# Reading a minibinder interface on a bacterial NIPSNAP protein

A surface rich in arginine, lysine and glutamate is an awkward place to bind. Charged groups are comfortable in water, and a partner that covers them must compensate for the water it displaces. This site on a bacterial NIPSNAP domain-containing protein mixes such groups with nonpolar side chains and exposed strand backbone. Here a 91-residue minibinder meets that surface in a ranked series of variants. All structures are predicted, and every binding outcome is computed from them rather than measured.

Target sequence: MVVDFRQYTLKTGAVQAFLEMFQNEGLEPQRRILGNFMGLYRTEIGDINQIVMMFGYRDAGERERRRAALYKDPAFSAYLKKARELIVKQEVRLLVAAPCNPRIDGVEA

Starting binder sequence: PPNLSEEEKQEMLDEFRELMGEGDQEQLQRFQQELQFADQDEQAADNAAAYVGAQLDETMQRIIQSQSEQEKQELEQEEERYLEIQERLLQ

Folding the sequences together gives this model.
Amino acid sequence: MVVDFRQYTLKTGAVQAFLEMFQNEGLEPQRRILGNFMGLYRTEIGDINQIVMMFGYRDAGERERRRAALYKDPAFSAYLKKARELIVKQEVRLLVAAPCNPRIDGVEA
Amino acid sequence: PPNLSEEEKQEMLDEFRELMGEGDQEQLQRFQQELQFADQDEQAADNAAAYVGAQLDETMQRIIQSQSEQEKQELEQEEERYLEIQERLLQ
């Protein structure tokens, strides 16, 4: 199992607007096309203008196929054009699960 | 695995090199190595697509940091070119 770990630094004060836009416009195409949505979190202590989201995949090939399909989705494309305006920095890591991690149903054994 | 001729692979390599410009030469070399076998090995095609995916993430960052509408549009065109390479690899 691999995890697409995505961290966004947002414009000052934009966290609530980003979360609303994600909930109302971004979540549906991403959940439909990417599938294994592992969560969306905001920083409570530290850099308070940051959010983190994670998506799980069987392997890197599945991630690339699903993300390519996502970029072609009209609802996602419309959402992305708006969401980009709130983002100051994007940091992406593709993580490999350690053996000690709990199993996630339907993603990895 | 995708059906790619040697001419198609060379075209894809040339396009990827042009888009990367003076970027990370090790990533370019790794892409080339995987692309060489992409028509024979699905894992090689997936690995090549992952290198394109890394460039898509970098292009997203450049779009976010762009200083003008013209620069943004040029980067969005580069983004579409990377997506086209990836589509051919992920048939």

The binder uses two helices. Helix 3 runs from the target's helical stretch around Gly61 and Arg65 to its strand residues Arg6, Val88, Lys89, Gln90 and Val92. Helix 4 meets helical target residues, including Glu64, Tyr71, Lys72 and Arg84. Each trial edits the parent sequence, meaning the best binder so far, and is judged against it.

## Contacts along helix 3 and the end of helix 4

Trial 1 makes I64T, and predicted binding is reduced. In the parent sequence, Ile64 of helix 3 rests against the target's Ile87 and Val88. Threonine keeps a branched shape but is smaller and carries a hydroxyl, which probably suits these nonpolar neighbours less well. The variant has no reliable modelled placement, so its contacts are unknown. Ile64 stays.

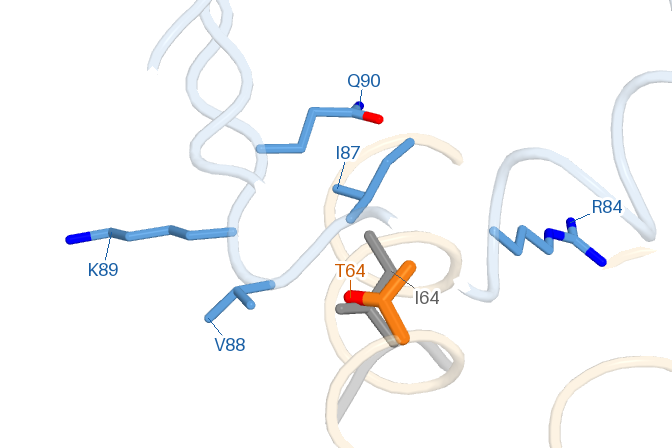
The I64T edit near target Ile87, Val88 and Gln90, with the old side chain in gray, the new one in orange and target residues in blue. Throughout, dashed lines are the polar contacts of just the one model drawn; the text counts only contacts that most of the models share.

In trial 2, D46Y is disfavored by the calculation. The binder's Asp46, on helix 3, lies against target Gly61 and forms a salt bridge with target Arg65. Tyrosine removes the negative charge and adds a large ring at a point of close approach. Either could matter, but the modelled complex is too uncertain to tell, and the edit is dropped.

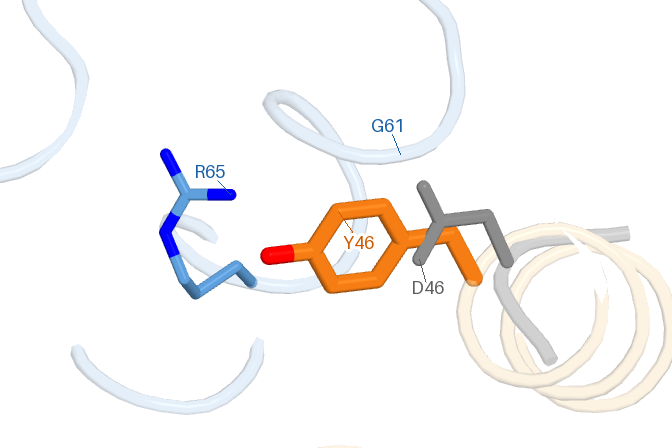
The D46Y edit beside target Gly61 and Arg65.

D57T, in trial 3, is predicted to destabilize the complex. Asp57 of binder helix 3 forms salt bridges with the target's Arg6 and Arg63, makes a backbone hydrogen bond with its Gln90 and touches its Val92. A neutral threonine cannot balance the arginines, a likely reason for the loss, although there is no trustworthy structure of the variant to confirm it. Asp57 is retained.

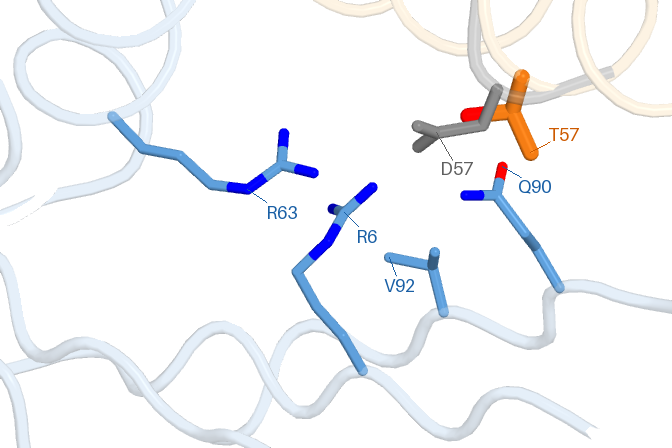
The D57T edit among target Arg6, Arg63, Gln90 and Val92.

Trial 4 introduces L90R, which reduces predicted binding. Near the end of helix 4, the binder's Leu90 lies against target Glu64 and Arg65, charged residues whose carbon stems can support nonpolar contact. An arginine might pair with the glutamate, but it would also bring positive charge toward another arginine. The calculation cannot place this variant with confidence, so repulsion is only a possible explanation. Leucine remains.

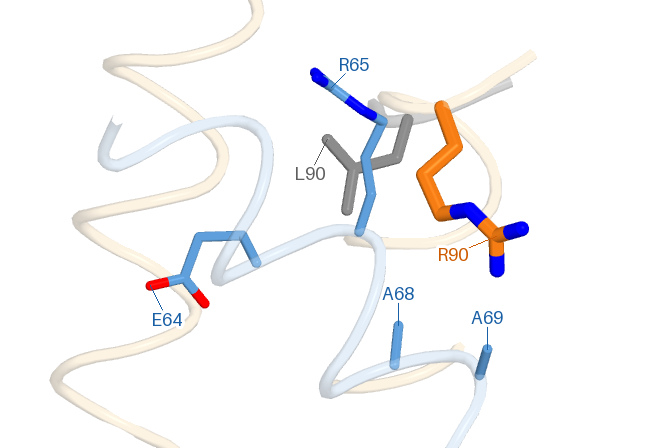
The L90R edit near target Glu64, Arg65 and Ala68.

With I64M in trial 5, predicted binding is reduced. Methionine offers the target's Ile87 and Val88 a nonpolar partner, yet no dependable bound arrangement emerges. Taken with the threonine result, this suggests that binder position 64 needs both the nonpolar character and the compact, branched shape of isoleucine. The parent sequence stands.

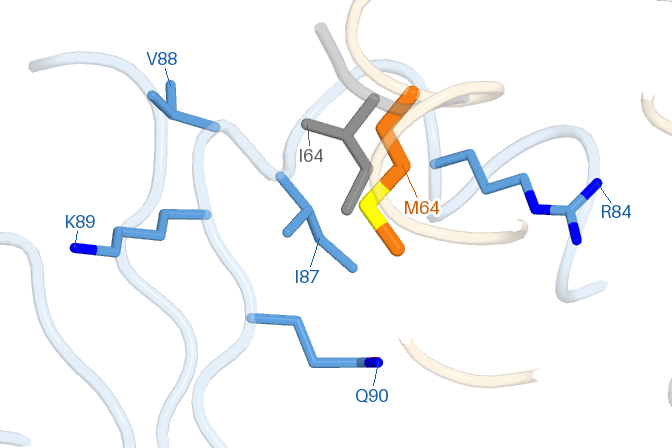
The I64M edit near target Ile87, Val88 and Gln90.

Trial 6, G53S, leaves predicted binding essentially unchanged. Gly53 of binder helix 3 only grazes target Glu64, whereas serine forms a hydrogen bond to it. Meanwhile the binder's Asp57 loses its salt bridge to target Arg63. The gain and loss may offset each other, which is a reason to inspect the whole interface after any edit. Serine is not carried forward.

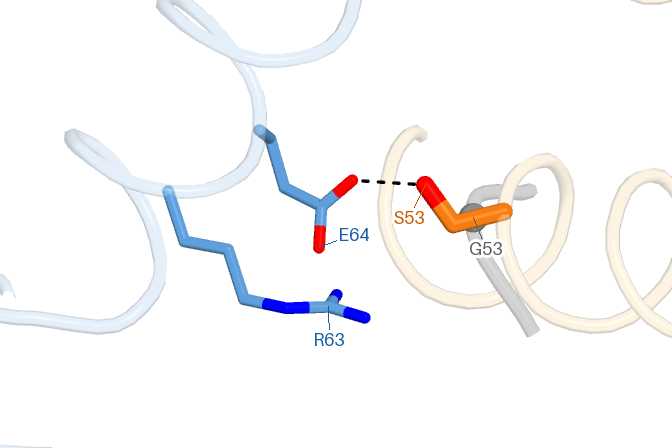
The G53S edit beside target Arg63 and Glu64.

Q61Y is the edit in trial 7, and the calculation disfavors it. The binder's Gln61, on helix 3, contacts target Lys89 and hydrogen-bonds to the backbone of target Gln90. Strand backbone has little freedom to adjust, and a bulky ring may be unable to meet it in the same way. The variant's position on the target is unresolved, and the edit is set aside.

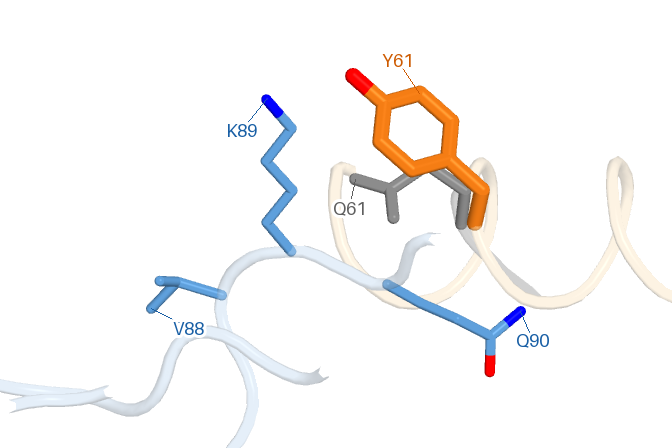
The Q61Y edit alongside target Val88, Lys89 and Gln90.

## The target's helical face

In trial 8, E76F makes no appreciable difference to predicted binding. Glu76 of binder helix 4 forms a salt bridge with target Arg84, which the phenylalanine merely brushes. That bridge seems to contribute little, perhaps because pairing charges scarcely repays their lost hydration, or because binder Glu79 also engages the same arginine. Glu76 stays.

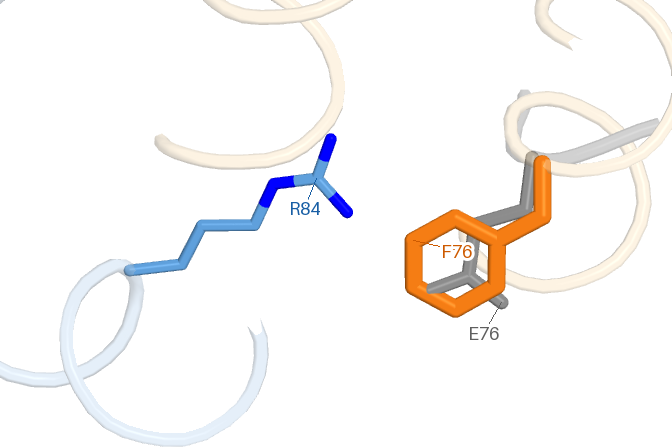
The E76F edit beside target Arg84.

Trial 9 tests A49G, and predicted binding is about the same. The binder's Ala49, on helix 3, sits against target Glu64, and removing its methyl group leaves only a faint contact. The methyl therefore appears dispensable, even though glycine generally makes helices less stable. With nothing gained, the parent sequence keeps alanine.

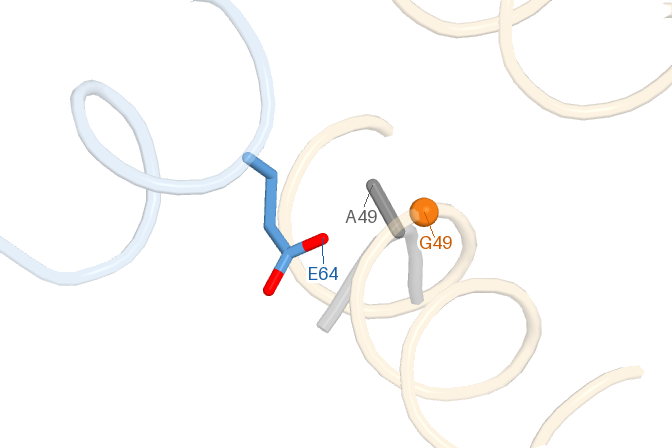
The A49G edit beside target Glu64.

E79F, in trial 10, greatly improves predicted binding. Glu79 of binder helix 4 pairs with target Arg84, while the new phenylalanine lies against target Tyr71. Elsewhere, binder Leu83 gains contact with target Ala68, binder Met60 loses contact with target Gln90, and binder Asp46 comes near the like-charged target Asp59. Covering an aromatic surface with a nonpolar ring plausibly outweighs these costs and the lost salt bridge. The E79F variant becomes the parent sequence.

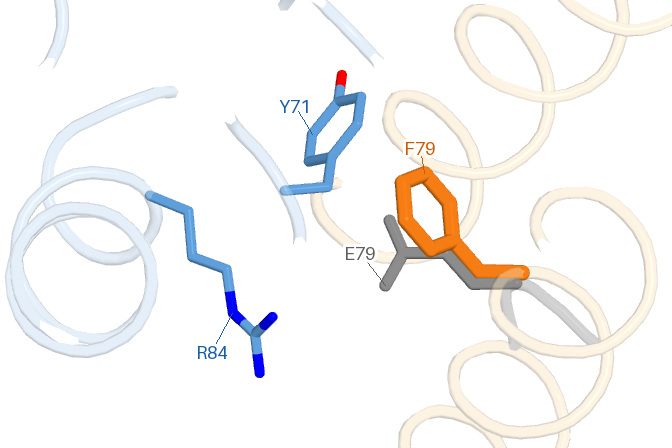
The E79F edit with target Tyr71 and Arg84.

Trial 11 makes L56M, with predicted binding effectively unchanged. Leu56 of binder helix 3 has no consistent contact with the target. Methionine reaches target Tyr71, but the binder's Leu83 loses its contact with that ring. One side chain seems simply to take over from another, and the edit is not kept.

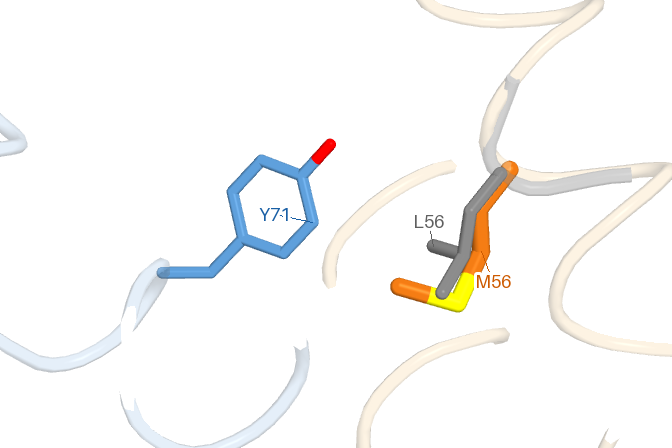
The L56M edit near target Tyr71.

In trial 12, L83Y is strongly disfavored by the calculation. The binder's Leu83, on helix 4, nestles against target Ala68 and Tyr71. Tyrosine instead contacts target Ala68 and Lys72 and hydrogen-bonds to the backbone of that alanine, while binder Ala49 loses its packing against target Glu64. Accommodating the hydroxyl may draw the ring away from target Tyr71, at a cost the new bond does not repay. Leu83 is retained.

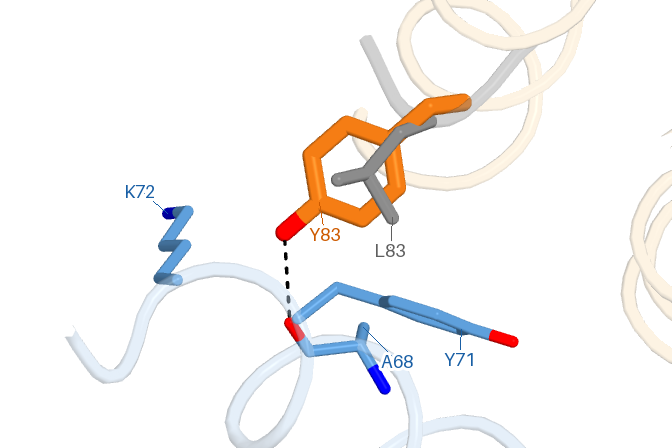
The L83Y edit among target Ala68, Tyr71 and Lys72.

Trial 13 introduces E42R, which is predicted to stabilize the complex. Glu42 of binder helix 3 makes only glancing contact with target Arg65, and arginine puts a like charge close to that residue. Binder Asp46 is no longer near target Asp59, which may relieve some repulsion, while binder Ala49 eases away from target Glu64. These contacts do not readily explain the gain. The parent sequence now carries E42R+E79F.

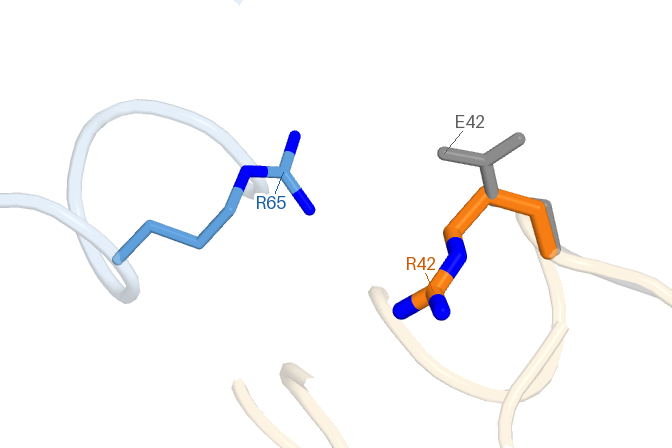
The E42R edit beside target Arg65.

## Between the target's strands and helices

D57N, in trial 14, reduces predicted binding. Asparagine is close to aspartate in size but has no charge. The salt bridges to target Arg6 and Arg63 and the hydrogen bond with target Gln90 give way to marginal contacts with the target's two arginines, Tyr71 and Val92, although binder Ile64 gains contact with target Gln90. With threonine also disfavored, negative charge looks like the important property at binder position 57. Aspartate stays.

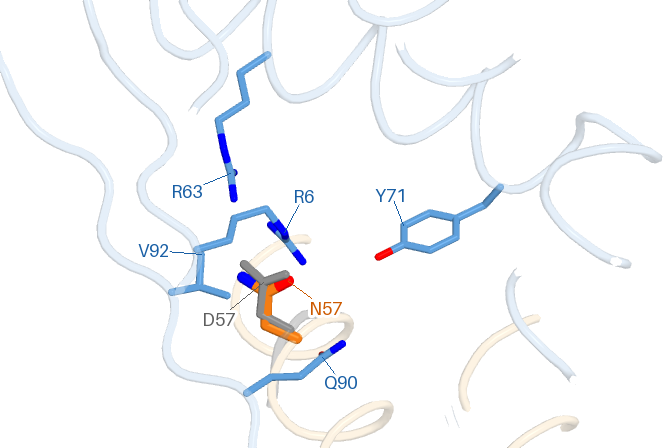
The D57N edit among target Arg6, Arg63, Tyr71, Gln90 and Val92.

Trial 15 tests L83F, and predicted binding holds about level. Phenylalanine keeps leucine's contacts with target Ala68 and Tyr71 and adds target Lys72, while binder Met60 loses touch with target Leu80. Since a ring is tolerated here, the hydroxyl is the likelier problem in L83Y, though the two trials have parent sequences that differ by E42R. Leucine remains in place.

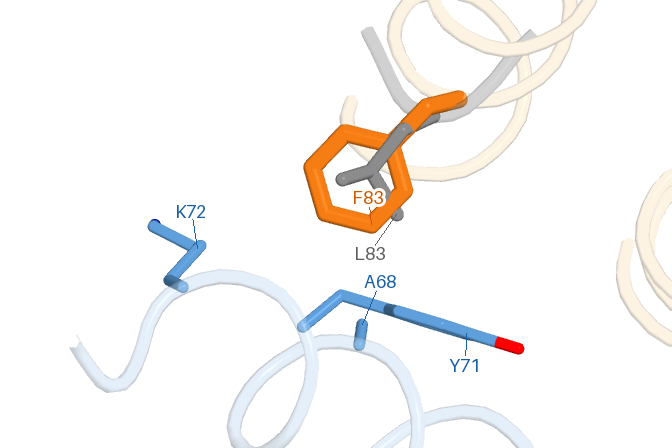
The L83F edit among target Ala68, Tyr71 and Lys72.

With A49Y in trial 16, predicted binding is sharply reduced. The binder's Ala49 hardly reaches target Glu64 in this parent sequence, whereas tyrosine presses against target Glu64 and Arg65. Farther along the helix, binder Asp57 loses its interactions with target Arg6, Gln90 and Val92. Binder Asp46 also approaches the like-charged target Asp59, and binder Ile64 picks up target Gln90. Given that glycine is tolerated, the large ring probably acts as a wedge that shifts helix 3. The edit is dropped.

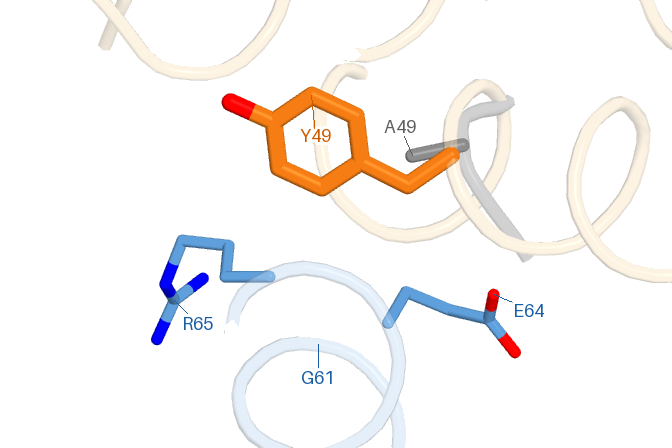
The A49Y edit near target Gly61, Glu64 and Arg65.

In trial 17, Q61D is favored by the calculation. Aspartate preserves glutamine's hydrogen bond to the backbone of target Gln90 and rests against that residue in place of target Lys89. Binder Ala50 also regains contact with target Glu64. In contrast to tyrosine, a short hydrogen-bond acceptor may let the helix settle neatly against the strand. The parent sequence becomes E42R+Q61D+E79F.

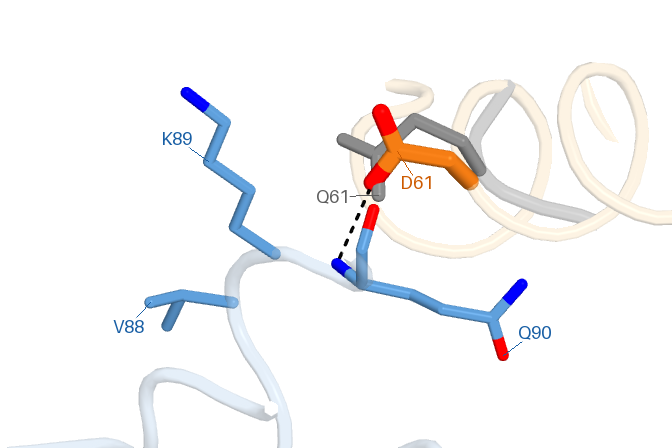
The Q61D edit alongside target Val88, Lys89 and Gln90.

Trial 18 makes D46H, which is predicted to destabilize the complex substantially. Histidine still touches target Gly61 but lacks the salt bridge to target Arg65. Binder Arg42 is no longer close to that arginine, binder Ala50 loses target Glu64, and binder Leu83 gains contact with target Ala68. Both histidine and tyrosine replace a small acid with a ring, so charge, size or both may be responsible. Asp46 is kept.

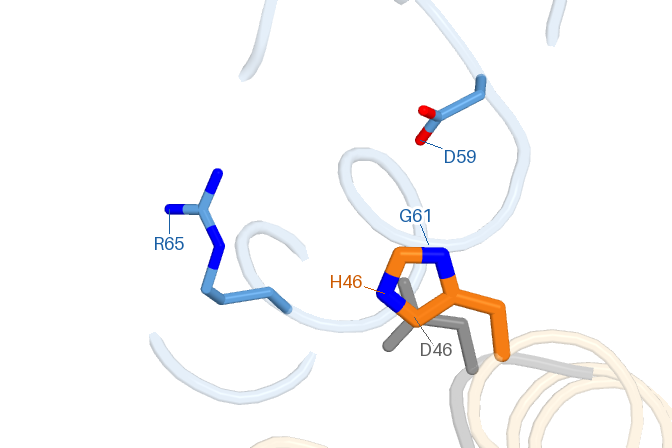
The D46H edit near target Asp59, Gly61 and Arg65.

## The interface as a whole

The best design overall carries E42R+Q61D+E79F. Its predicted binding is greatly improved over the start, and its interface is modelled with confidence.

Final binder sequence: PPNLSEEEKQEMLDEFRELMGEGDQEQLQRFQQELQFADQDRQAADNAAAYVGAQLDETMDRIIQSQSEQEKQELEQEFERYLEIQERLLQ

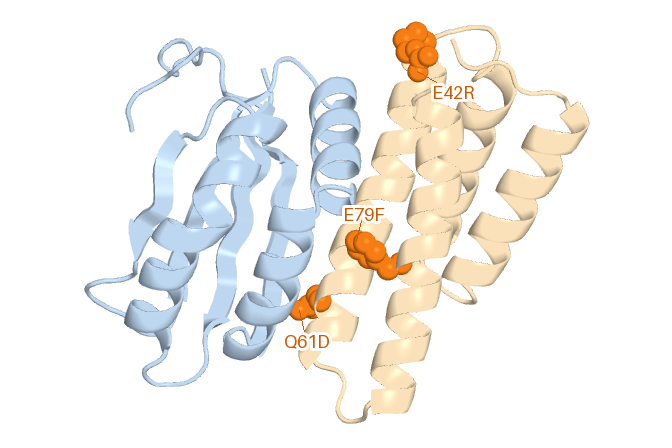
The whole final complex, with the target in pale blue, the binder in pale orange and side chains that differ from the start as orange spheres.

On binder helix 3, the predictions favor short acidic side chains with specific partners: Asp46 for target Arg65, Asp57 for target Arg6 and Arg63, and Asp61 for the backbone of target Gln90. They also favor isoleucine at position 64 against target Ile87 and Val88, and a small residue at position 49. Arginine is preferred to glutamate at position 42, for unclear reasons.

On binder helix 4, they favor nonpolar contact: phenylalanine at 79 and leucine or phenylalanine at 83 against target Tyr71, with leucine at 90. The individual salt bridges to target Arg84 appear expendable.

The calculations argue against removing the acids at binder positions 46 and 57, placing tyrosine at 49, 61 or 83, using threonine or methionine at 64, or putting arginine at 90. They also give little reason to add a contact when it displaces one the binder already makes with target Tyr71, Arg6 or Arg63.